Q: The target is a YokE-like PH domain-containing protein from Bacillaceae, and the binder is an antibody Fv.

Target sequence: MLYRHSYYCVTRSIHNGQQLYQEEECYLILSEDKITTDRNVFDLKHVFDMSYKDTVGLYGFLYLHTNKGVFSYNVKHAPDELIQIFHSLK

Starting design: VH: QVQLVQSGAEVKKPGASVKVSCKASGYTSGLHLNHWVRQAPGQGLEWMGRILIEEGSAKYAPRLQDRVTMTRDTSTSTVYMELSSLRSEDTAVYYCARGPILKPERQYWGQGTTVTVSS VL: DVVMTQSPLSLPVTLGQPASISCKSSQSPLYPSGVYKINWFQQRPGQSPRRLIYELSKRSSGVPDRFSGSGSGTDFTLKISRVEAEDVGVYYCMQKLDGISTFGQGTRLEIK

Predicted structure:
């Protein structure tokens, strides 16, 4: 494990006709050969770039640019060190 | 304060191997990449590869990947480059360069190691 | 492989005048995020190389501000605003793409 960055999974459910919002802390883990999230394992050679968009809202967005498209992750802290380490490898 | 000190000059026959070392005489924390770059007499720079010191993972120039191996000893802040099946065209000065990933403005270079491959 | 082609290969310059060195890549080294990983190196006679510029335009520690890097697409430039005697040497561009780096062939800067 080279670096770990928190992201947040937001789920919406309906209980008795009411919407419930749940936030769960998840981790994006960068290693020398892969990126691991709660739902995906990406081979690092298939991840072409990593970028971040700050917003005025609760979350900024971390993007993985892959051979299968762009994957988005809600982050509360700018992932500057994660991106810097990723870029040093690629 | 960081200085990279490389091992001494080597004279080798074709077909042999050479192993060059590069040791830091200072310490910095965090992840470091160590690059190896060579320069044949009168020629330009050729990137050979790099090693992520803390993990030991290396990436090599495709032209050399079958003959080069990079390793490290984290306890001594030392990295090694081994080049096998030497040819006369491998005669060069071999440089190491190292920098902390999270302070990319910093990069340190070794003094160079002359490797001569003579028939 | 990405090929880096420098021009000119020999650059005689008058002390105190500007110098400009060009580097062209055989394919765009642009990352989807808009980043170029272009580095410039200086090698003075008899010395180890040193890096001047990283990530297109950022100066390494201790590099004077008379050195600047720029470019886009496949065309990259190192500029020296006022050449000094200690600037004599060979200058190399280097790109990184997918973790593999390649140098240009070098540009020899000489004082007229």
């Amino acid at each position: 494990m080279l670096y770990r960055h928190s992201y947040y999974c937001v789920t919406r459910s309906i209980h008795n006709g009411q919407q419930l919002y749940q936030e769960e802390e998840c981790y994006l883990i960068l290693s020398e050969d892969k990126i691991t999230t709660d739902r995906n394992v990406f081979d690092l050679k298939h991840v072409f770039d990593m970028s971040y968009k700050d917003t005025v809202g609760l979350y900024g967005f971390l993007y993985l640019h892959t051979n299968k498209g762009v994957f988005s992750y809600n982050v509360k802290h700018a992932p500057d060190e994660l991106i810097q380490i990723f870029h040093s490898l690629k | 304060q960081v200085q990279l000190v490389q091992s001494g000059a080597e004279v080798k026959k074709p077909g042999a191997s050479v192993k060059v070392s590069c040791k830091a005489s200072g310490y910095t924390s965090g992840l470091h990449l160590n690059h190896w770059v060579r320069q044949a007499p009168g020629q330009g720079l050729e990137w050979m590869g790099r090693i992520l010191i803390e993990e030991g993972s290396a990436k090599y120039a495709p032209r050399l990947q079958d003959r080069v191996t990079m390793t490290r000893d984290t306890s001594t802040s030392t990295v090694y480059m081994e080049l096998s099946s030497l040819r006369s065209e491998d005669t060069a000065v071999y440089y190491c360069a190292r920098g902390p990933i999270l302070k990319p403005e910093r990069q340190y270079w070794g003094q160079g190691t002359t490797v001569t491959v003579s028939s | 492989d990405v090929v880096m082609t420098q021009s000119p290969l020999s650059l005689p310059v008058t002390l105190g005048q500007p110098a400009s060195i060009s580097c062209k890549s055989s394919q765009s080294p642009l990352y989807p995020s808009g980043v170029y990983k272009i580095n410039w190196f200086q090698q003075r006679p008899g010395q180890s190389p040193r890096r001047l510029i990283y990530e297109l335009s950022k100066r390494s520690s201790g590099v004077p501000d008379r050195f600047s890097g720029s470019g886009s697409g496949t065309d990259f430039t190192l500029k020296i605003s006022r050449v000094e005697a200690e600037d004599v040497g060979v200058y190399y561009c280097m790109q990184k793409l997918d973790g593999i780096s390649t140098f240009g062939q070098g540009t020899r800067l000489e004082i007229k």

How does this design sit on the target?

A: All structures and outcomes here, including every statement about binding, come from computation rather than experiment. Numbering is sequential along each chain, with no antibody scheme applied.

Heavy-chain I101 and L102, in CDR-H3, lie against a target helix at E81, Q84, I85 and S88, and the I101 backbone hydrogen-bonds to target Q84. Heavy-chain L31 and L33 also touch this helix, while CDR-H2 meets target L2 and E32. Light-chain Y31, P32 and S33 gather at D49 on a target strand, and light-chain K37, K96 and G99 hydrogen-bond to the backbone near the target's C-terminus.

Q: What does heavy-chain L52->W do in CDR-H2?

A: It ranks worse, so the starting design remains the baseline, the best design so far. The leucine rests against target L2, whereas the tryptophan variant has no reliable predicted placement. The larger ring may not fit.

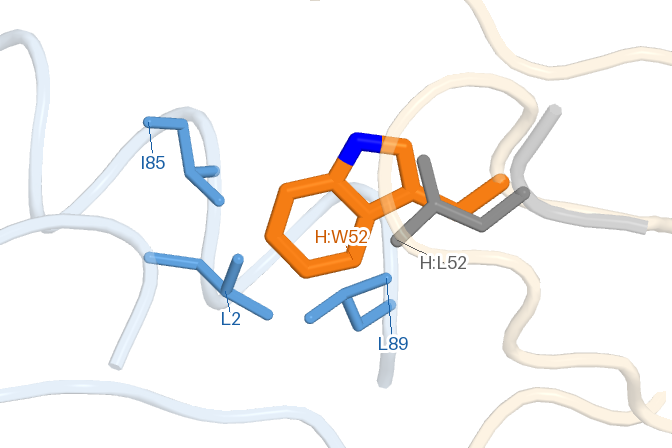
Heavy-chain L52->W near target L2, I85 and L89, with the old side chain gray, the new one orange and target residues blue. In every panel, a dashed line is a polar contact in that particular model; the discussion ignores those that don't recur across predictions.

Q: What about light-chain V35->H in CDR-L1?

A: The modelled interface improves, and this becomes the baseline. Valine makes no lasting target contact, but histidine lies against target H87, plausibly because its flat ring reaches farther. Light-chain D98 also gains a salt bridge to target K90, while light-chain K37 loses its hydrogen bond to that residue's backbone.

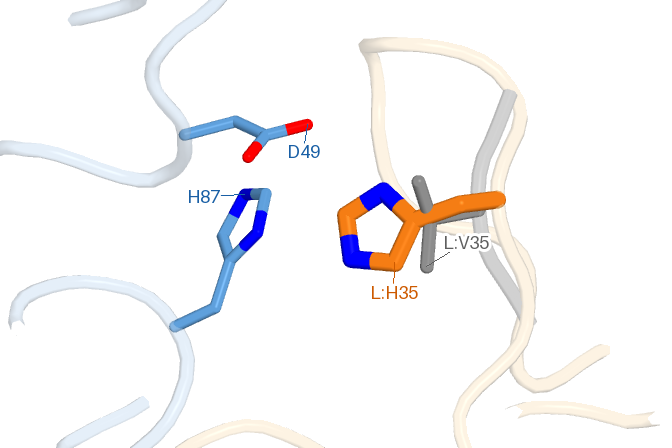
Light-chain V35->H, with target D49 and H87.

Q: And heavy-chain E55->F with light-chain P32->S and H35->K?

A: This variant ranks worse. Phenylalanine keeps the contact with target L2 and removes a negative charge near target E32. Serine adds a backbone hydrogen bond to target D49, and lysine still touches target H87. These contacts look reasonable and don't explain the decline.

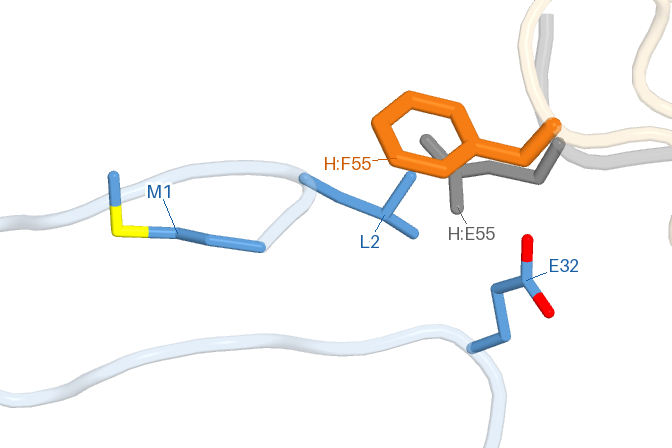
Heavy-chain E55->F, with target M1, L2 and E32.

Q: How do light-chain H35->V and K96->N fare together?

A: They are expected to hurt. Valine only grazes target H87. In CDR-L3, lysine's hydrogen bonds to the backbone of target H87 and S88 give way to a faint contact with target K90. Undoing the helpful histidine probably contributes, so the asparagine can't be judged alone.

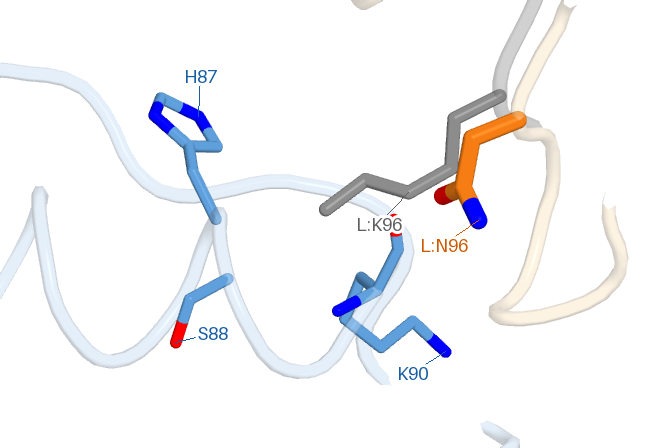
Light-chain K96->N, with target H87, S88 and K90.

Q: What happens with heavy-chain R50->K and K103->N plus light-chain K37->P?

A: The modelled interface deteriorates. The new lysine hydrogen-bonds to the backbone of target S88, but the asparagine gives up a marginal contact with target Q84, and the proline loses contact with target H87. The bond from heavy-chain I101 to target Q84 also disappears. No single swap can be blamed.

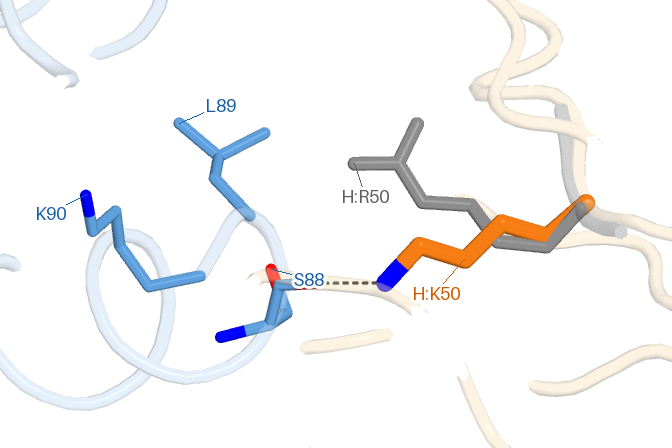
Heavy-chain R50->K, with target S88, L89 and K90.

Q: What about heavy-chain P104->L in CDR-H3?

A: It ranks worse. Proline sits against target Q84, whereas leucine only brushes target S88, and heavy-chain I101 loses its bond to target Q84. Proline's rigid ring may hold the loop in a shape that suits the helix.

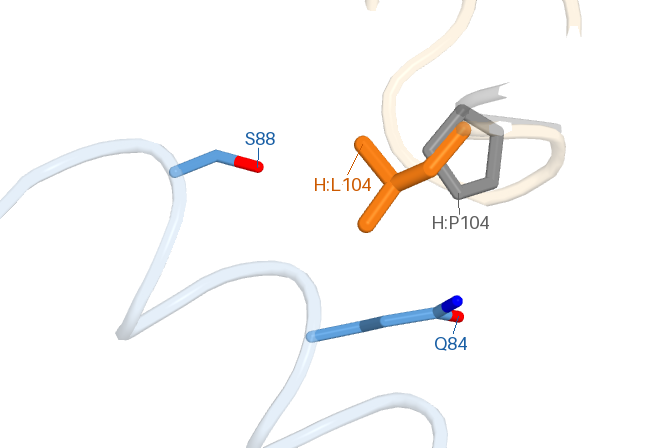
Heavy-chain P104->L, with target Q84 and S88.

Q: And heavy-chain L31->V and L33->I with light-chain K96->P?

A: This ranks far worse. In the baseline, the two CDR-H1 leucines touch target I85 and S88, and the lysine bonds to the target backbone. The variant can't be placed with confidence, so its contacts are unknown. Proline cannot donate hydrogen bonds, but any of the swaps could be responsible.

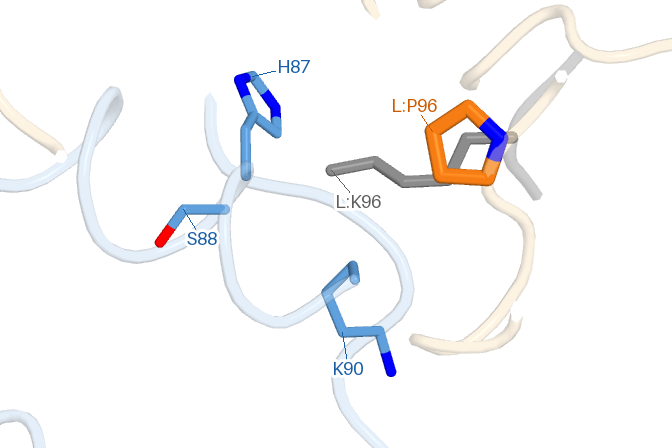
Light-chain K96->P, with target H87, S88 and K90.

Q: What if heavy-chain L33->I comes with light-chain P32->E?

A: The pair is expected to hurt. Isoleucine hardly reaches target S88, and glutamate meets target F48 in place of proline's partners, target D49 and H65. Heavy-chain I101 loses its bond to target Q84, and heavy-chain P104 its packing there, suggesting that the whole binder shifts.

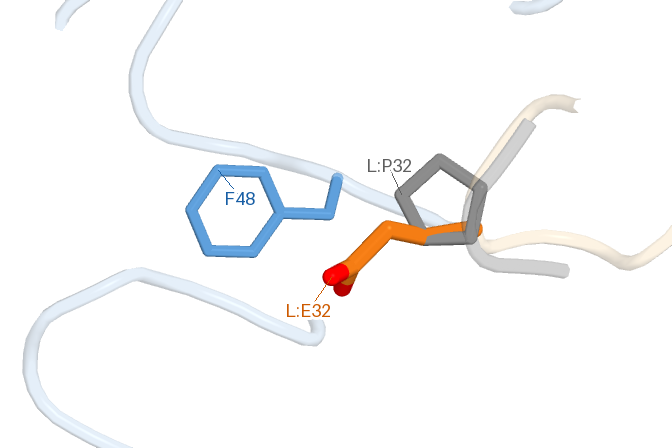
Light-chain P32->E near target F48, with the old binder laid onto the new pose.

Q: What does heavy-chain R50->K do alone?

A: It ranks worse. In CDR-H2, arginine only skims target L89, while lysine hydrogen-bonds to the backbone of target S88. However, heavy-chain I101 again loses its bond to target Q84, and the new bond apparently doesn't make up for it.

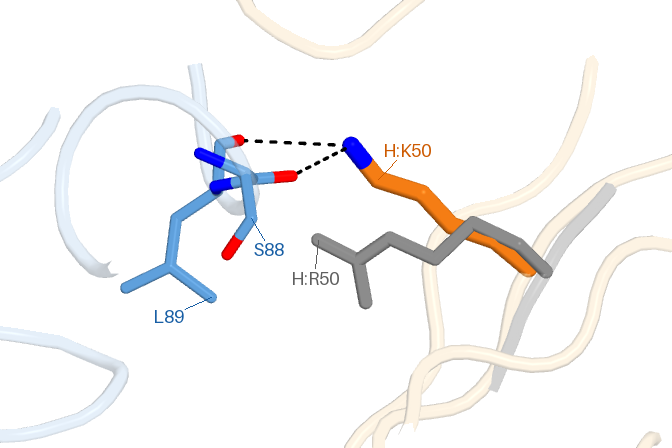
Heavy-chain R50->K, with target S88 and L89.

Q: How about heavy-chain E55->Y and L102->V?

A: The modelled interface deteriorates. Tyrosine keeps the contact with target L2 and adds packing and a hydrogen bond at target M1. Valine, shorter than leucine, retains target E81 and I85 but misses Q84, which also loses its bond to heavy-chain I101 and its packing with heavy-chain P104. The losses at the helix may outweigh the gains.

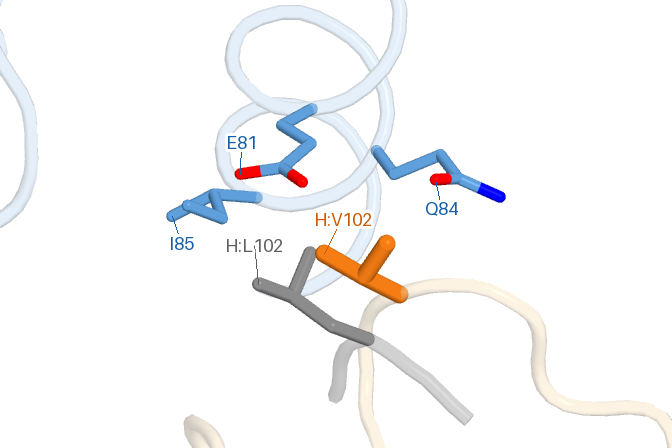
Heavy-chain L102->V, with target E81, Q84 and I85.

Q: And light-chain L30->V with K96->N?

A: This variant ranks better, and both swaps enter the baseline. Neither side chain at light-chain position 30 steadily touches the target. Asparagine again gives up lysine's hydrogen bonds, but heavy-chain K59 now bonds to the backbone of target L89, and light-chain Y31 gains packing and a hydrogen bond at target H87. Losses include the salt bridge from light-chain D98 to target K90.

The same asparagine appears in a worse variant alongside light-chain H35->V, so its partners seem to matter. Neither swap here earns sole credit.

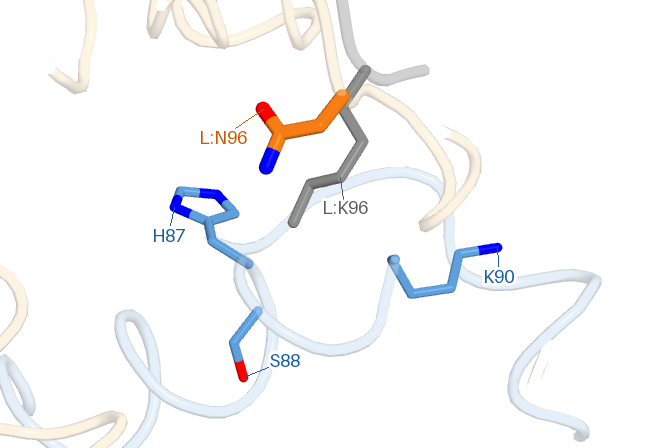
Light-chain K96->N, with target H87, S88 and K90.

Q: What about heavy-chain N34->L and Q107->E with light-chain P29->L?

A: The modelled interface improves, and all three join the baseline. None of these CDR positions keeps steady contact with the target, before or after. Heavy-chain L102 gains a backbone hydrogen bond to target Q84, while heavy-chain L33 and P104 lose packing and light-chain Y31 loses its bond to target H87. The effect is presumably indirect, perhaps through loop shape.

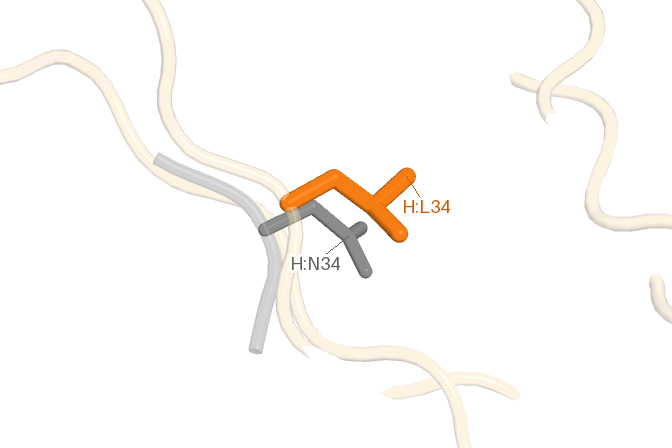
Heavy-chain N34->L, with no target residue close enough to be drawn.

Q: How do heavy-chain S57->D and L102->I fare with light-chain Y31->D?

A: They rank far worse, and no dependable pose emerges. In the baseline, serine hydrogen-bonds to target E32, leucine lies along the helix, and tyrosine spans target D49, H87 and K90. The aspartates might be repelled by target E32 and D49, though this variant can't establish that.

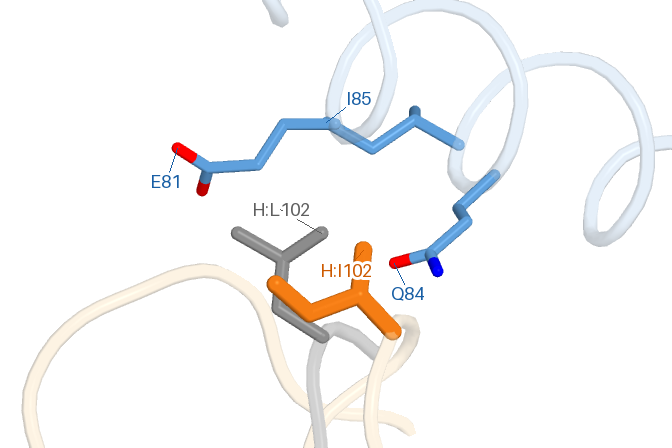
Heavy-chain L102->I, with target E81, Q84 and I85.

Q: What does light-chain G99->N do in CDR-L3?

A: It ranks about the same, so the baseline keeps glycine, which only grazes target L89 and K90. Asparagine rests on target L89 and bonds to its backbone, but heavy-chain K59 loses its own bond there. One contact seems to replace another.

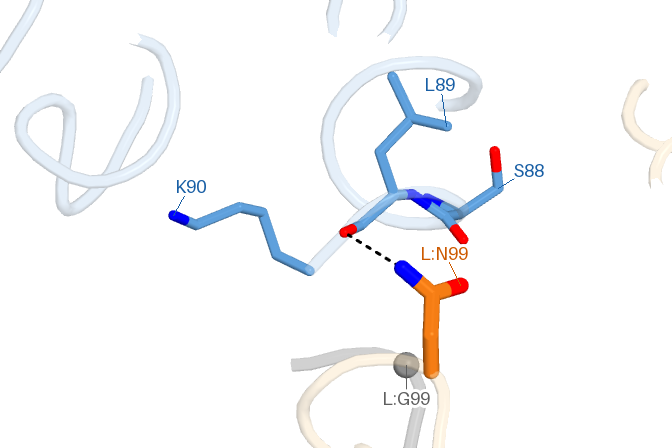
Light-chain G99->N, with target S88, L89 and K90.

Q: And heavy-chain S57->I with P104->V?

A: The modelled interface deteriorates sharply. Isoleucine touches target E32 but lacks serine's hydroxyl for the hydrogen bond, and valine loses proline's slight contact with target Q84. A greasy group beside a carboxylate may be costly, as may a less rigid loop.

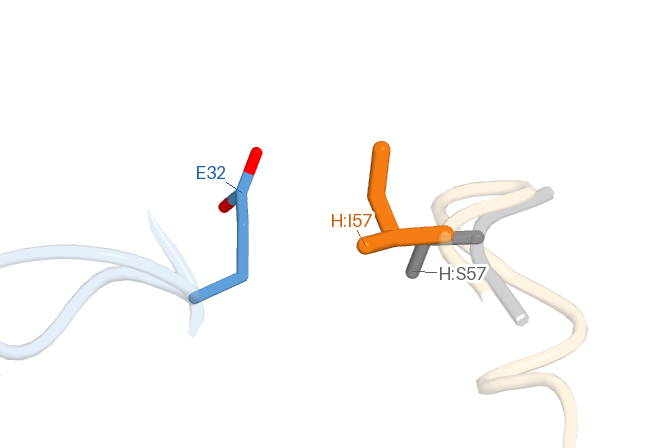
Heavy-chain S57->I, with target E32.

Q: What about heavy-chain L31->V and E55->L?

A: They are expected to hurt a great deal. Valine keeps target L2 but no longer reaches target I85. The new leucine touches target L2 and E32, as glutamate does, while heavy-chain L52 leaves both for target L89. Any benefit from removing the like charge appears to be outweighed by disturbed packing.

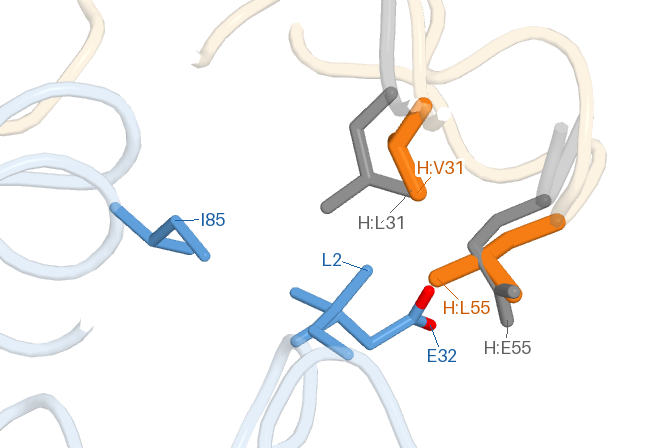
Heavy-chain E55->L and L31->V, with target L2, E32 and I85.

Q: How does light-chain H35->I fare?

A: It ranks far worse. Both side chains lie against target H87, so the contacts don't explain the gap. Since variants with valine or lysine here also rank below their histidine baselines, the ring's shape or polarity may matter.

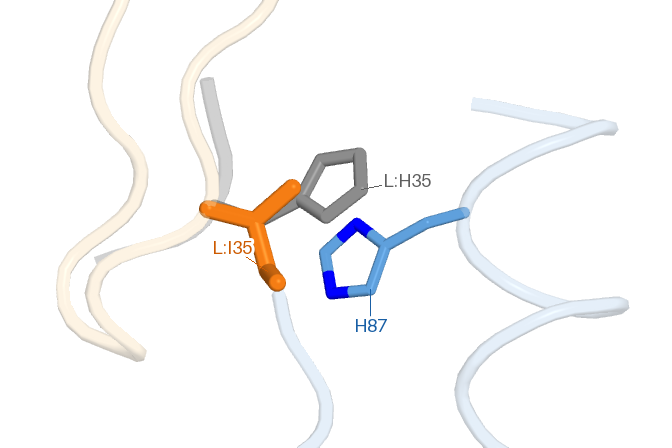
Light-chain H35->I, with target H87.

Q: Which design comes out best overall?

A: The one carrying heavy-chain N34->L and Q107->E with light-chain P29->L, L30->V, V35->H and K96->N. It ranks far better than the start, and its interface is predicted with confidence. In this model, the salt bridge from light-chain D98 to target K90 is present again.

Final design: VH: QVQLVQSGAEVKKPGASVKVSCKASGYTSGLHLLHWVRQAPGQGLEWMGRILIEEGSAKYAPRLQDRVTMTRDTSTSTVYMELSSLRSEDTAVYYCARGPILKPEREYWGQGTTVTVSS VL: DVVMTQSPLSLPVTLGQPASISCKSSQSLVYPSGHYKINWFQQRPGQSPRRLIYELSKRSSGVPDRFSGSGSGTDFTLKISRVEAEDVGVYYCMQNLDGISTFGQGTRLEIK

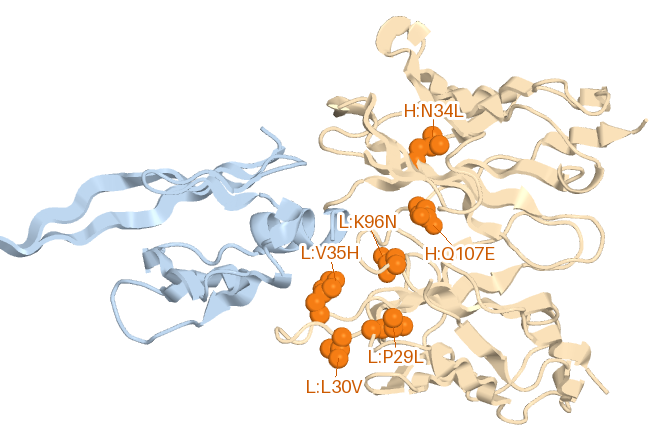
The whole final complex, with the target pale blue, the binder pale orange and side chains that differ from the start as orange spheres.

Q: So what does this target want from a binder?

A: At the target helix, the predictions favor the aliphatic side chains of heavy-chain I101 and L102, with their backbones bonded to target Q84. Every variant seen to lose the I101 bond ranks worse. They also favor leucines at heavy-chain positions 31 and 52 against target L2, and a small hydrogen-bond donor, heavy-chain S57, at target E32.

On the light chain, the clearest preference is histidine at position 35 against target H87. The best model also has aromatic light-chain Y31 across target D49, H87 and K90, and polar light-chain S33 at target D49. Light-chain K37 and D98 and heavy-chain K59 supply charged partners for the target's C-terminal end. Several of these preferences rest on combined swaps or on the model alone, and loop positions that don't touch the target can matter too.

The predictions argue against tryptophan at heavy-chain position 52, lysine at heavy-chain position 50, and replacing heavy-chain P104 or light-chain H35. Less certainly, they discourage shortening heavy-chain L31 or L102, or adding acids beside target E32 and D49. No variant that removes the charge of heavy-chain E55 ranks better, and a new hydrogen bond is not expected to help if it costs the hold on target Q84.